# Mutating a nanobody against a Bacillus DUF2691 protein

The target was a DUF2691 domain-containing protein from Bacillus, and the sequence used may represent just one domain of it.

Target sequence: MIRGMTFEIPNEYGRFLFEILLALKASSFEWMIAGEEGYFIENGELGRELFPENKMVMAGGDLMLYLSPYTCYLIFADLKAFPKGKAADDIRTYKDFLKSDCQIAILIVDSSYTAVYCKDRERTERLYRFCRERFSNAEYIKDENDRNELAVW

The site spanned strands and loops. It offered a nonpolar surface made of Y13, Y73, I75, F76 and W153, along with acidic side chains including E36, E37, E49 and D110.

The binder was a 123-residue nanobody, numbered here sequentially rather than by an antibody scheme.

Starting design: QVQLQESGGGLVQPGGSLRLSCAASGDVFYIYDAGWYRQAPGHQRELVAVKLLADRTKYTESVKGRFTISRDNARKMVYLQMNSLKPEDTAVYYCNALIRRLVRGSRKKYLYWGQGTQVTVSS

In silico complex, binder last:
């Protein structure tokens, strides 16, 4: 029925990915970072890449520590949460998501448009309330309105 | 192969408006920095407006408040809205854009230029 939500992050420097991960209580998962383009902000300008390698796997606690000190600019992001030891790079459709051990998918495109899929109902509702207060145009993704691919690349 | 094509130029009276469009076609994955430049007869090409990442913009002083640049990656378009046009704005207008092509695994970006569109402001 409810698959997740869409919303728009501001097209500016910020900590939006960290805020999303925090609202999801991301530290308990292992994260597949399947490809993205984003930059840390250093001295008010774009600096080094957030995730310079394709297909990185990070423990959720490490990911949160990695992102916590810095402002970033995100153009694309493709992050997927798995139980420890289950990370995989084979999620492209909602059917793939359902068949897999993947619990959360975070997709950001065009520096703004964000989709989050989440199997856990309580995490989904908590994130939705957060997004309604913090971001623009938060709406549920439902079986009847879903037109997203679950991969950026 | 990527191409930029400008449109929307023409003849307009002083005080009028025009909207220039720049369509990126071909294997375009994403448009990054984009800009509009102009060249009048007997003059060098000059910057008019640029659209940077994070919605940042810069304008040459003579067009501030009159011109607005925008970028639409869903449609792969760059626009220049030109209001309160003056005879001094008469020129060929060129777009450029830093573009990432549809090449798997590559983040390399290339600068492309359009062929230009004529804007004539005449009383």
């Amino acid at each position: 029925m409810i698959r997740g939500m869409t919303f728009e992050i501001p097209n500016e420097y910020g900590r939006f990915l960290f805020e999303i991960l925090l609202a999801l209580k991301a530290s308990s998962f292992e994260w597949m970072i399947a490809g993205e383009e984003g930059y840390f902000i250093e001295n008010g300008e774009l600096g080094r890449e957030l995730f310079p390698e394709n297909k990185m796997v990070m423990a959720g606690g490490d990911l949160m520590l990695y992102l916590s000190p810095y402002t970033c600019y995100l153009i694309f992001a493709d992050l997927k949460a798995f139980p420890k030891g289950k990370a995989a790079d084979d999620i492209r459709t909602y059917k793939d998501f359902l068949k897999s051990d993947c619990q959360i998918a975070i997709l950001i495109v065009d520096s703004s448009y964000t989709a989050v899929y989440c199997k856990d109902r309580e995490r989904t509702e908590r994130l939705y309330r957060f997004c309604r207060e913090r971001f623009s145009n938060a709406e549920y993704i439902k079986d009847e309105n879903d037109r997203n691919e679950l991969a950026v690349w | 192969q990527v191409q930029l094509q400008e449109s929307g130029g023409g003849l307009v009276q002083p005080g009028g408006s025009l909207r220039l469009s720049c369509a990126a076609s071909g294997d375009v994955f994403y448009i990054y920095d984009a800009g509009w430049y102009r060249q009048a007869p007997g003059h060098q090409r000059e910057l008019v407006a640029v659209k940077l990442l994070a919605d940042r913009t810069k304008y040459t002083e003579s067009v501030k408040g009159r011109f607005t640049i925008s970028r639409d990656n869903a449609r792969k378009m760059v626009y220049l809205q030109m209001n309160s046009l003056k005879p001094e704005d008469t020129a060929v207008y060129y777009c450029n854009a830093l573009i990432r092509r549809l090449v798997r695994g590559s983040r390399k970006k290339y600068l492309y230029w359009g062929q230009g569109t004529q804007v004539t402001v005449s009383s």

Its CDR1 laid F29, Y30 and Y32 across the target's I75, F76 and W153. In CDR2, L53 and A54 met the target's Y73, while CDR3 directed R100, R107 and K109 at glutamates. Every structure and outcome here was computed, and no affinity was measured.

Each design was built from, and compared with, the best one so far, called the working design. Mutations always refer to the nanobody.

## L53F and A54V

Together, L53F and A54V appeared to compromise predicted binding severely. In CDR2, L53 had rested against the target's Y73 and I75, while A54 touched Y13 and Y73 and hydrogen-bonded to Y73 through the backbone. The variant could not be placed reliably. Both replacements added bulk, so crowding was plausible, though neither could be blamed individually.

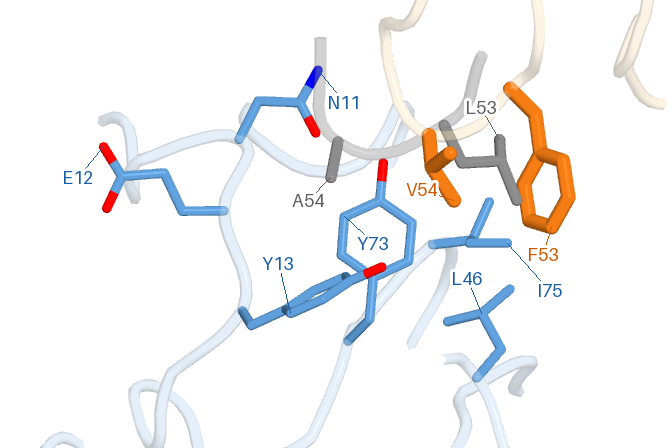
L53F and A54V near the target's Y13, Y73 and I75, with old side chains in gray, new ones in orange and target residues in blue. Each close-up shows one of several predicted models, with close polar atoms joined by dashes; a bond that most other predictions lack is treated as absent in the text.

## Y30F

The Y30F variant's predicted affinity was lower than the working design's. In CDR1, Y30 had lain against the target's I75, F76 and D110 and hydrogen-bonded to D110. Phenylalanine kept the packing but, lacking a hydroxyl, gave up the bond. The nanobody's R107 gained a salt bridge to the target's E36, which apparently did not compensate. The hydroxyl therefore seemed to contribute something beyond the ring itself.

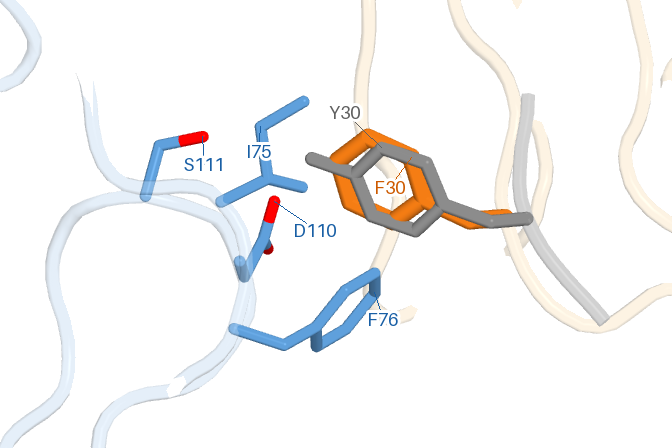
Y30F beside the target's I75, F76 and D110.

## F29Y, L53Y and D55S

With F29Y, L53Y and D55S, modelled engagement with the target likely faded sharply. F29 had contacted the target's F76 and W153, L53 had met Y73 and I75, and D55 in CDR2 had only grazed N11. No dependable binding arrangement emerged. Introducing hydroxyls at two nonpolar contacts may have been costly, but the three mutations could not be separated.

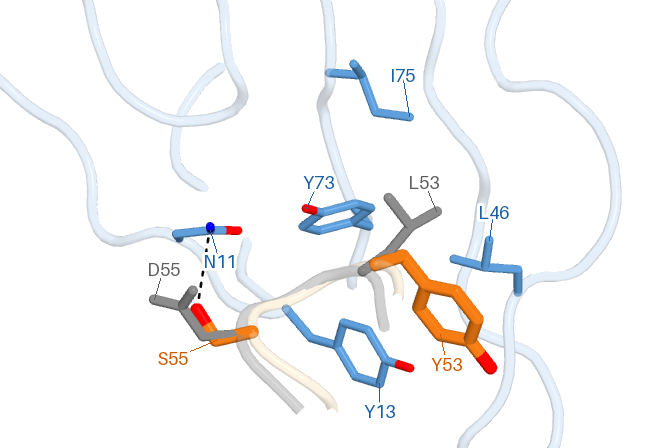
L53Y and D55S with the target's N11, Y73 and I75.

## Y30M

In the calculations, Y30M appeared to weaken binding greatly, leaving the nanobody's position uncertain. Methionine is hydrophobic but flexible, and it offers neither tyrosine's flat face for the target's I75 and F76 nor its hydroxyl for D110. Since phenylalanine had cost less, both ring and hydroxyl probably mattered.

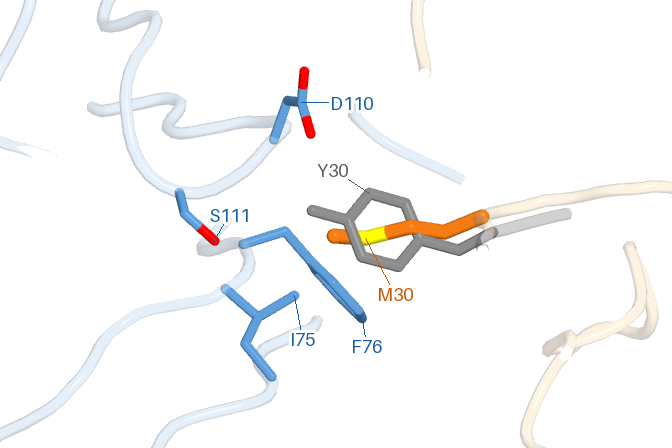
Y30M near the target's I75, F76 and D110.

## F29Y, A54V and R100Y

Combining F29Y, A54V and R100Y gave a much lower expected affinity than the working design's. The mutations reached all three CDRs: F29 at the target's F76 and W153, A54 at Y13 and Y73, and R100, which had formed a salt bridge with E37 and leaned on W153. Without a trustworthy model of the complex, the lost charge and the added bulk at position 54 both remained possible causes.

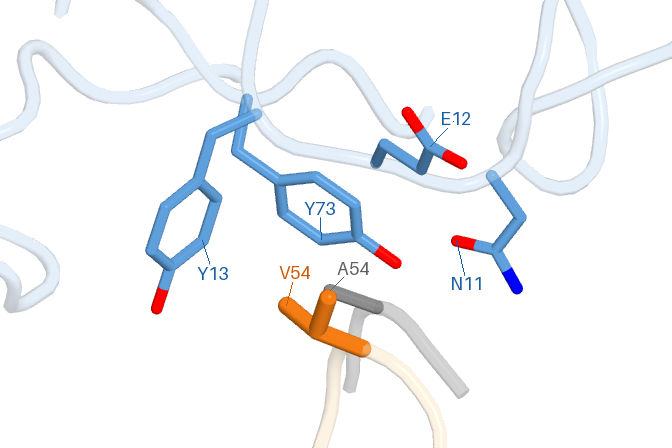
A54V next to the target's Y13 and Y73.

## F29W, D55N and R56K

The F29W, D55N and R56K variant likely engaged the target more strongly, according to the prediction. W29 preserved phenylalanine's contacts with the target's F76 and W153, where its broader ring may have covered more nonpolar surface. In CDR2, D55 and R56 had merely brushed the target's N11 and Y13, whereas N55 and K56 settled against those residues. The nanobody's L53, meanwhile, lost touch with I75.

Removing aspartate's negative charge may also have suited this acidic site. No single mutation could claim the gain, and all three entered the working design.

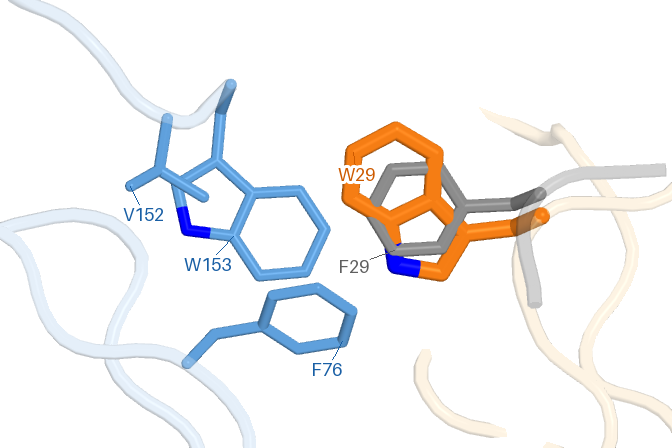
F29W with the target's F76, V152 and W153.

## R100Y

On its own, R100Y appeared to do heavy damage to predicted binding. Arginine had served two purposes in CDR3, pairing with the target's E37 and lying against W153. Tyrosine could in principle contact a tryptophan but cannot form a salt bridge, and the variant found no convincing placement. That pointed to arginine's charge, and perhaps its reach, as important.

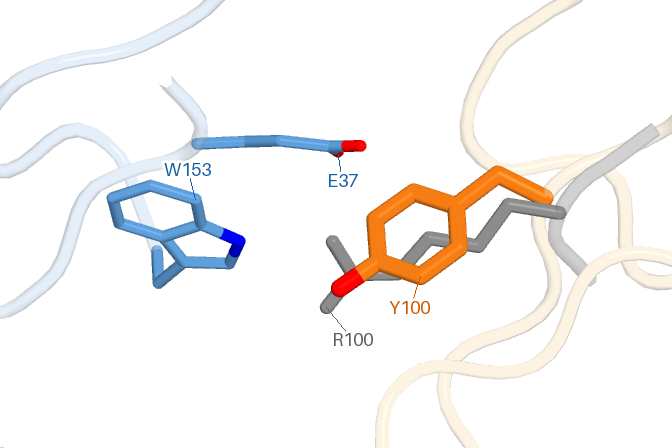
R100Y beside the target's E37 and W153.

## Y30Q, Y32L and R107G

Computed affinity for the Y30Q, Y32L and R107G variant fell far below the working design's. Besides Y30's contacts around the target's D110, the mutations disturbed Y32, which had touched E37 and I75 and hydrogen-bonded to E37. They also removed R107, which had formed a salt bridge with E49 and a hydrogen bond to the E36 backbone. The complex could not be modelled with confidence, plausibly because so much aromatic and polar contact went at once.

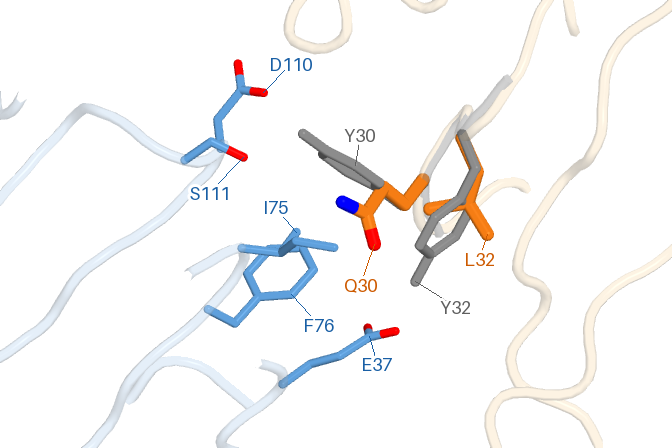
Y30Q and Y32L, with the variant laid onto the earlier design's pose, near the target's E37, I75, F76 and D110.

## A54L

With A54L, predicted engagement likely dropped steeply. Leucine retained alanine's contacts with the target's Y13 and Y73, kept the backbone hydrogen bond and even reached E12. However, the neighboring N55 on the nanobody lost its contact with the target's N11.

The contacts alone hardly explained so large a decline. The bigger side chain may have strained the fit of CDR2, which would agree with both A54V-containing designs. Touching more of the target did not guarantee a better prediction.

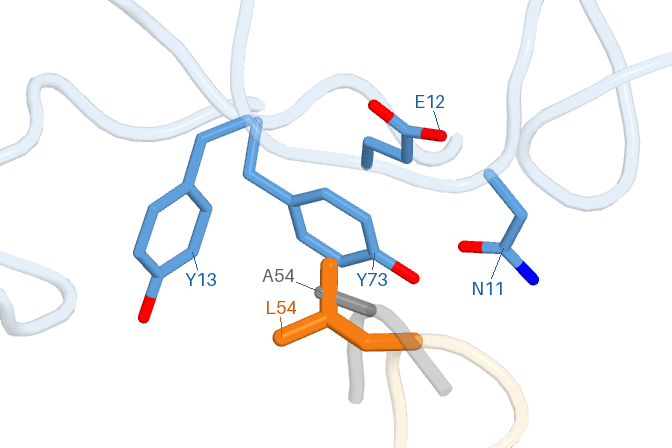
A54L among the target's N11, E12, Y13 and Y73.

## K58E and Y110A

The pair K58E and Y110A appeared to boost modelled binding. Neither position 58 in CDR2 nor the nanobody's position 110 in CDR3 touched the target consistently, before or after, so direct contacts did not explain the result. An effect on loop shape was conceivable but unproven. Both mutations were carried forward.

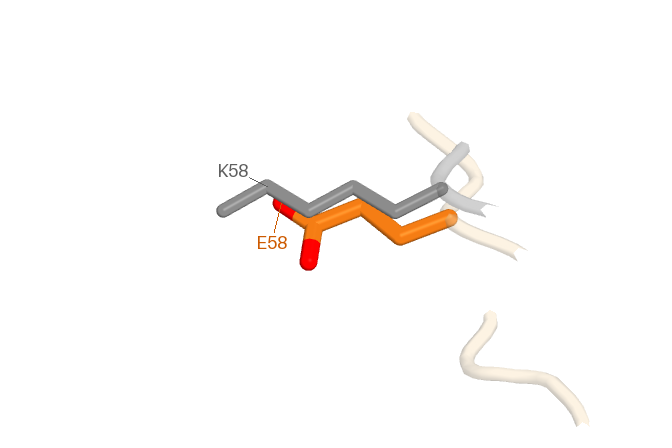
K58E, with no target residue close enough to be drawn.

## N55L and R100H

Against the working design, the N55L and R100H variant's predicted affinity was far lower, and its docking was unresolved. Leucine replaced a polar amide beside the target's N11. Histidine, shorter than arginine and mostly uncharged at neutral pH, was poorly equipped to keep the salt bridge to E37. This echoed R100Y, although N55L may have contributed too.

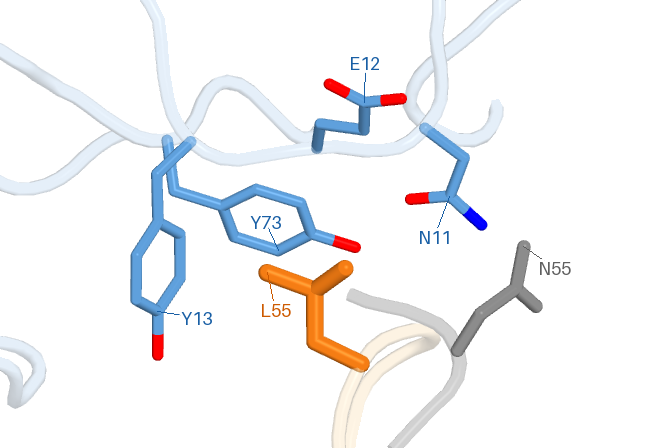
N55L near the target's N11, E12 and Y13.

## L102R

The L102R variant's computed engagement with the target likely intensified. Neither leucine nor arginine at this CDR3 position made a lasting contact, so the reason was unclear. Extra positive charge might have complemented the acidic site from a distance, though the earlier gain with K58E argued against a simple rule about overall charge. L102R joined the working design.

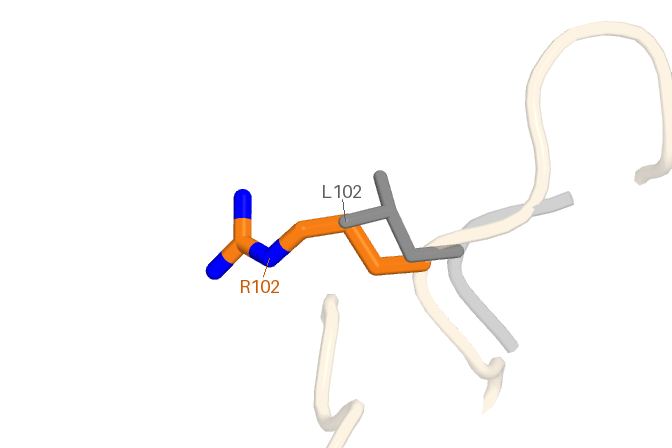
L102R, with no target residue near enough to show.

## W29T, Y30W and K109V

As modelled, W29T, Y30W and K109V appeared to undermine binding badly, and no credible complex resulted. By then W29 contacted the target's V152 as well as F76 and W153, a surface that threonine was probably too small to cover. Tryptophan at position 30 lacked the hydroxyl for the target's D110, and valine could not reproduce K109's salt bridge to E37. Any of these could have mattered.

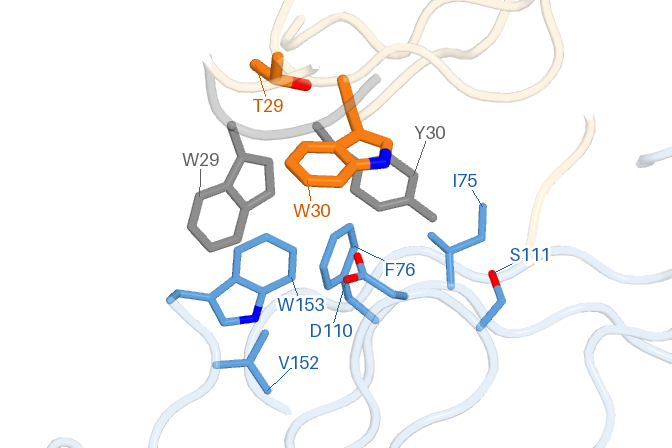
Y30W and W29T with the target's I75, F76, D110 and W153.

## K109E

Expected affinity for the K109E variant was lower than for the working design. Lysine had paired with the target's E37, but glutamate made no stable contact, presumably because like charges repel. The effect spread within the nanobody: W29 lost the target's V152, and R107 lost its hydrogen bonds to the backbone of E36 and F51. K109 may thus have helped hold the wider interface in place.

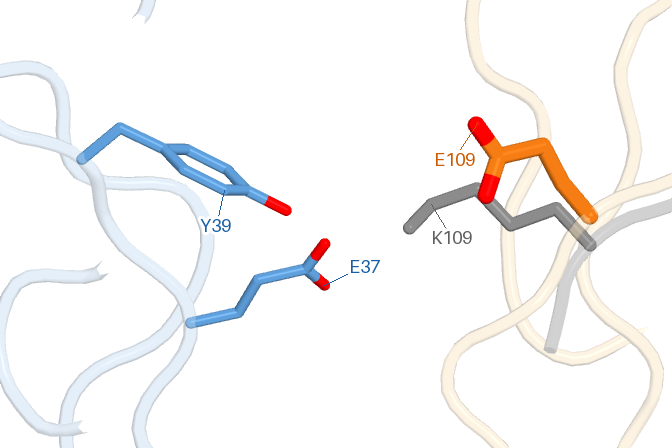
K109E near the target's E37 and Y39.

## W29D, Y30W and Y32N

With W29D, Y30W and Y32N, predicted engagement likely weakened drastically, and the nanobody had no well-defined position. Aspartate put a charge where tryptophan had met the target's F76, V152 and W153. Y30W again removed the hydroxyl that bonded to D110, while asparagine was probably too short to match Y32 at E37 and I75. The individual costs were unknown.

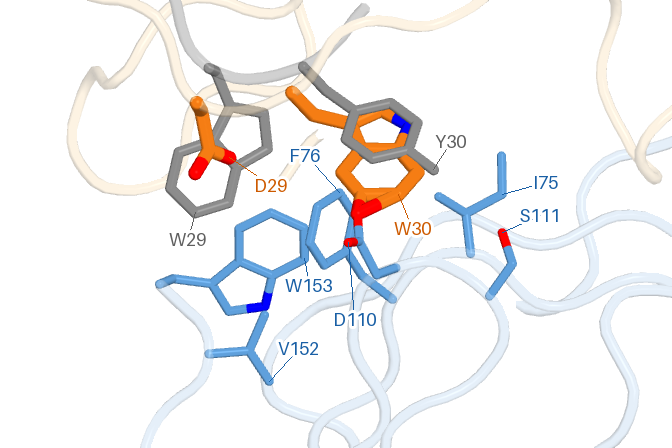
Y30W and W29D beside the target's F76, D110, V152 and W153.

## The resulting design

The best design overall carried F29W, D55N, R56K, K58E, L102R and Y110A. Its predicted binding was far better than the starting design's, although confidence in the modelled interface was only moderate.

Final design: QVQLQESGGGLVQPGGSLRLSCAASGDVWYIYDAGWYRQAPGHQRELVAVKLLANKTEYTESVKGRFTISRDNARKMVYLQMNSLKPEDTAVYYCNALIRRRVRGSRKKALYWGQGTQVTVSS

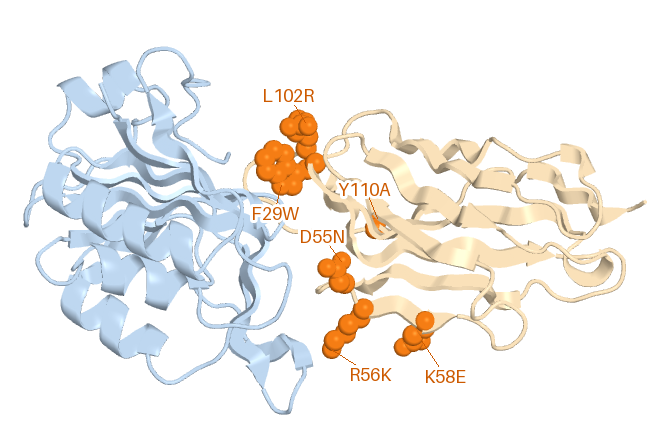
The whole final complex, with the target in pale blue, the nanobody in pale orange and side chains that differ from the start as orange spheres.

## What this target wants from a binder

The predictions favored an aromatic CDR1: tryptophan at 29 over the target's F76, V152 and W153, tyrosine at 30 with its hydroxyl on D110, and tyrosine at 32 against E37 and I75. Only position 30 was tested alone.

In CDR2, they favored a small alanine at 54 beside the target's Y13 and Y73, with leucine retained at 53. The nanobody's N55 met the target's N11, and K56 ended up hydrogen-bonded to Y13, though that pair was introduced together with F29W.

In CDR3, they favored long, positive side chains, with R100 and K109 at the target's E37 and R107 at E49. The nanobody's E58, R102 and A110 accompanied predicted gains without steady contacts to explain them.

The clearest things to avoid, on these predictions, were replacing the nanobody's Y30, adding bulk at 54, losing arginine at 100 and placing a negative charge at 109.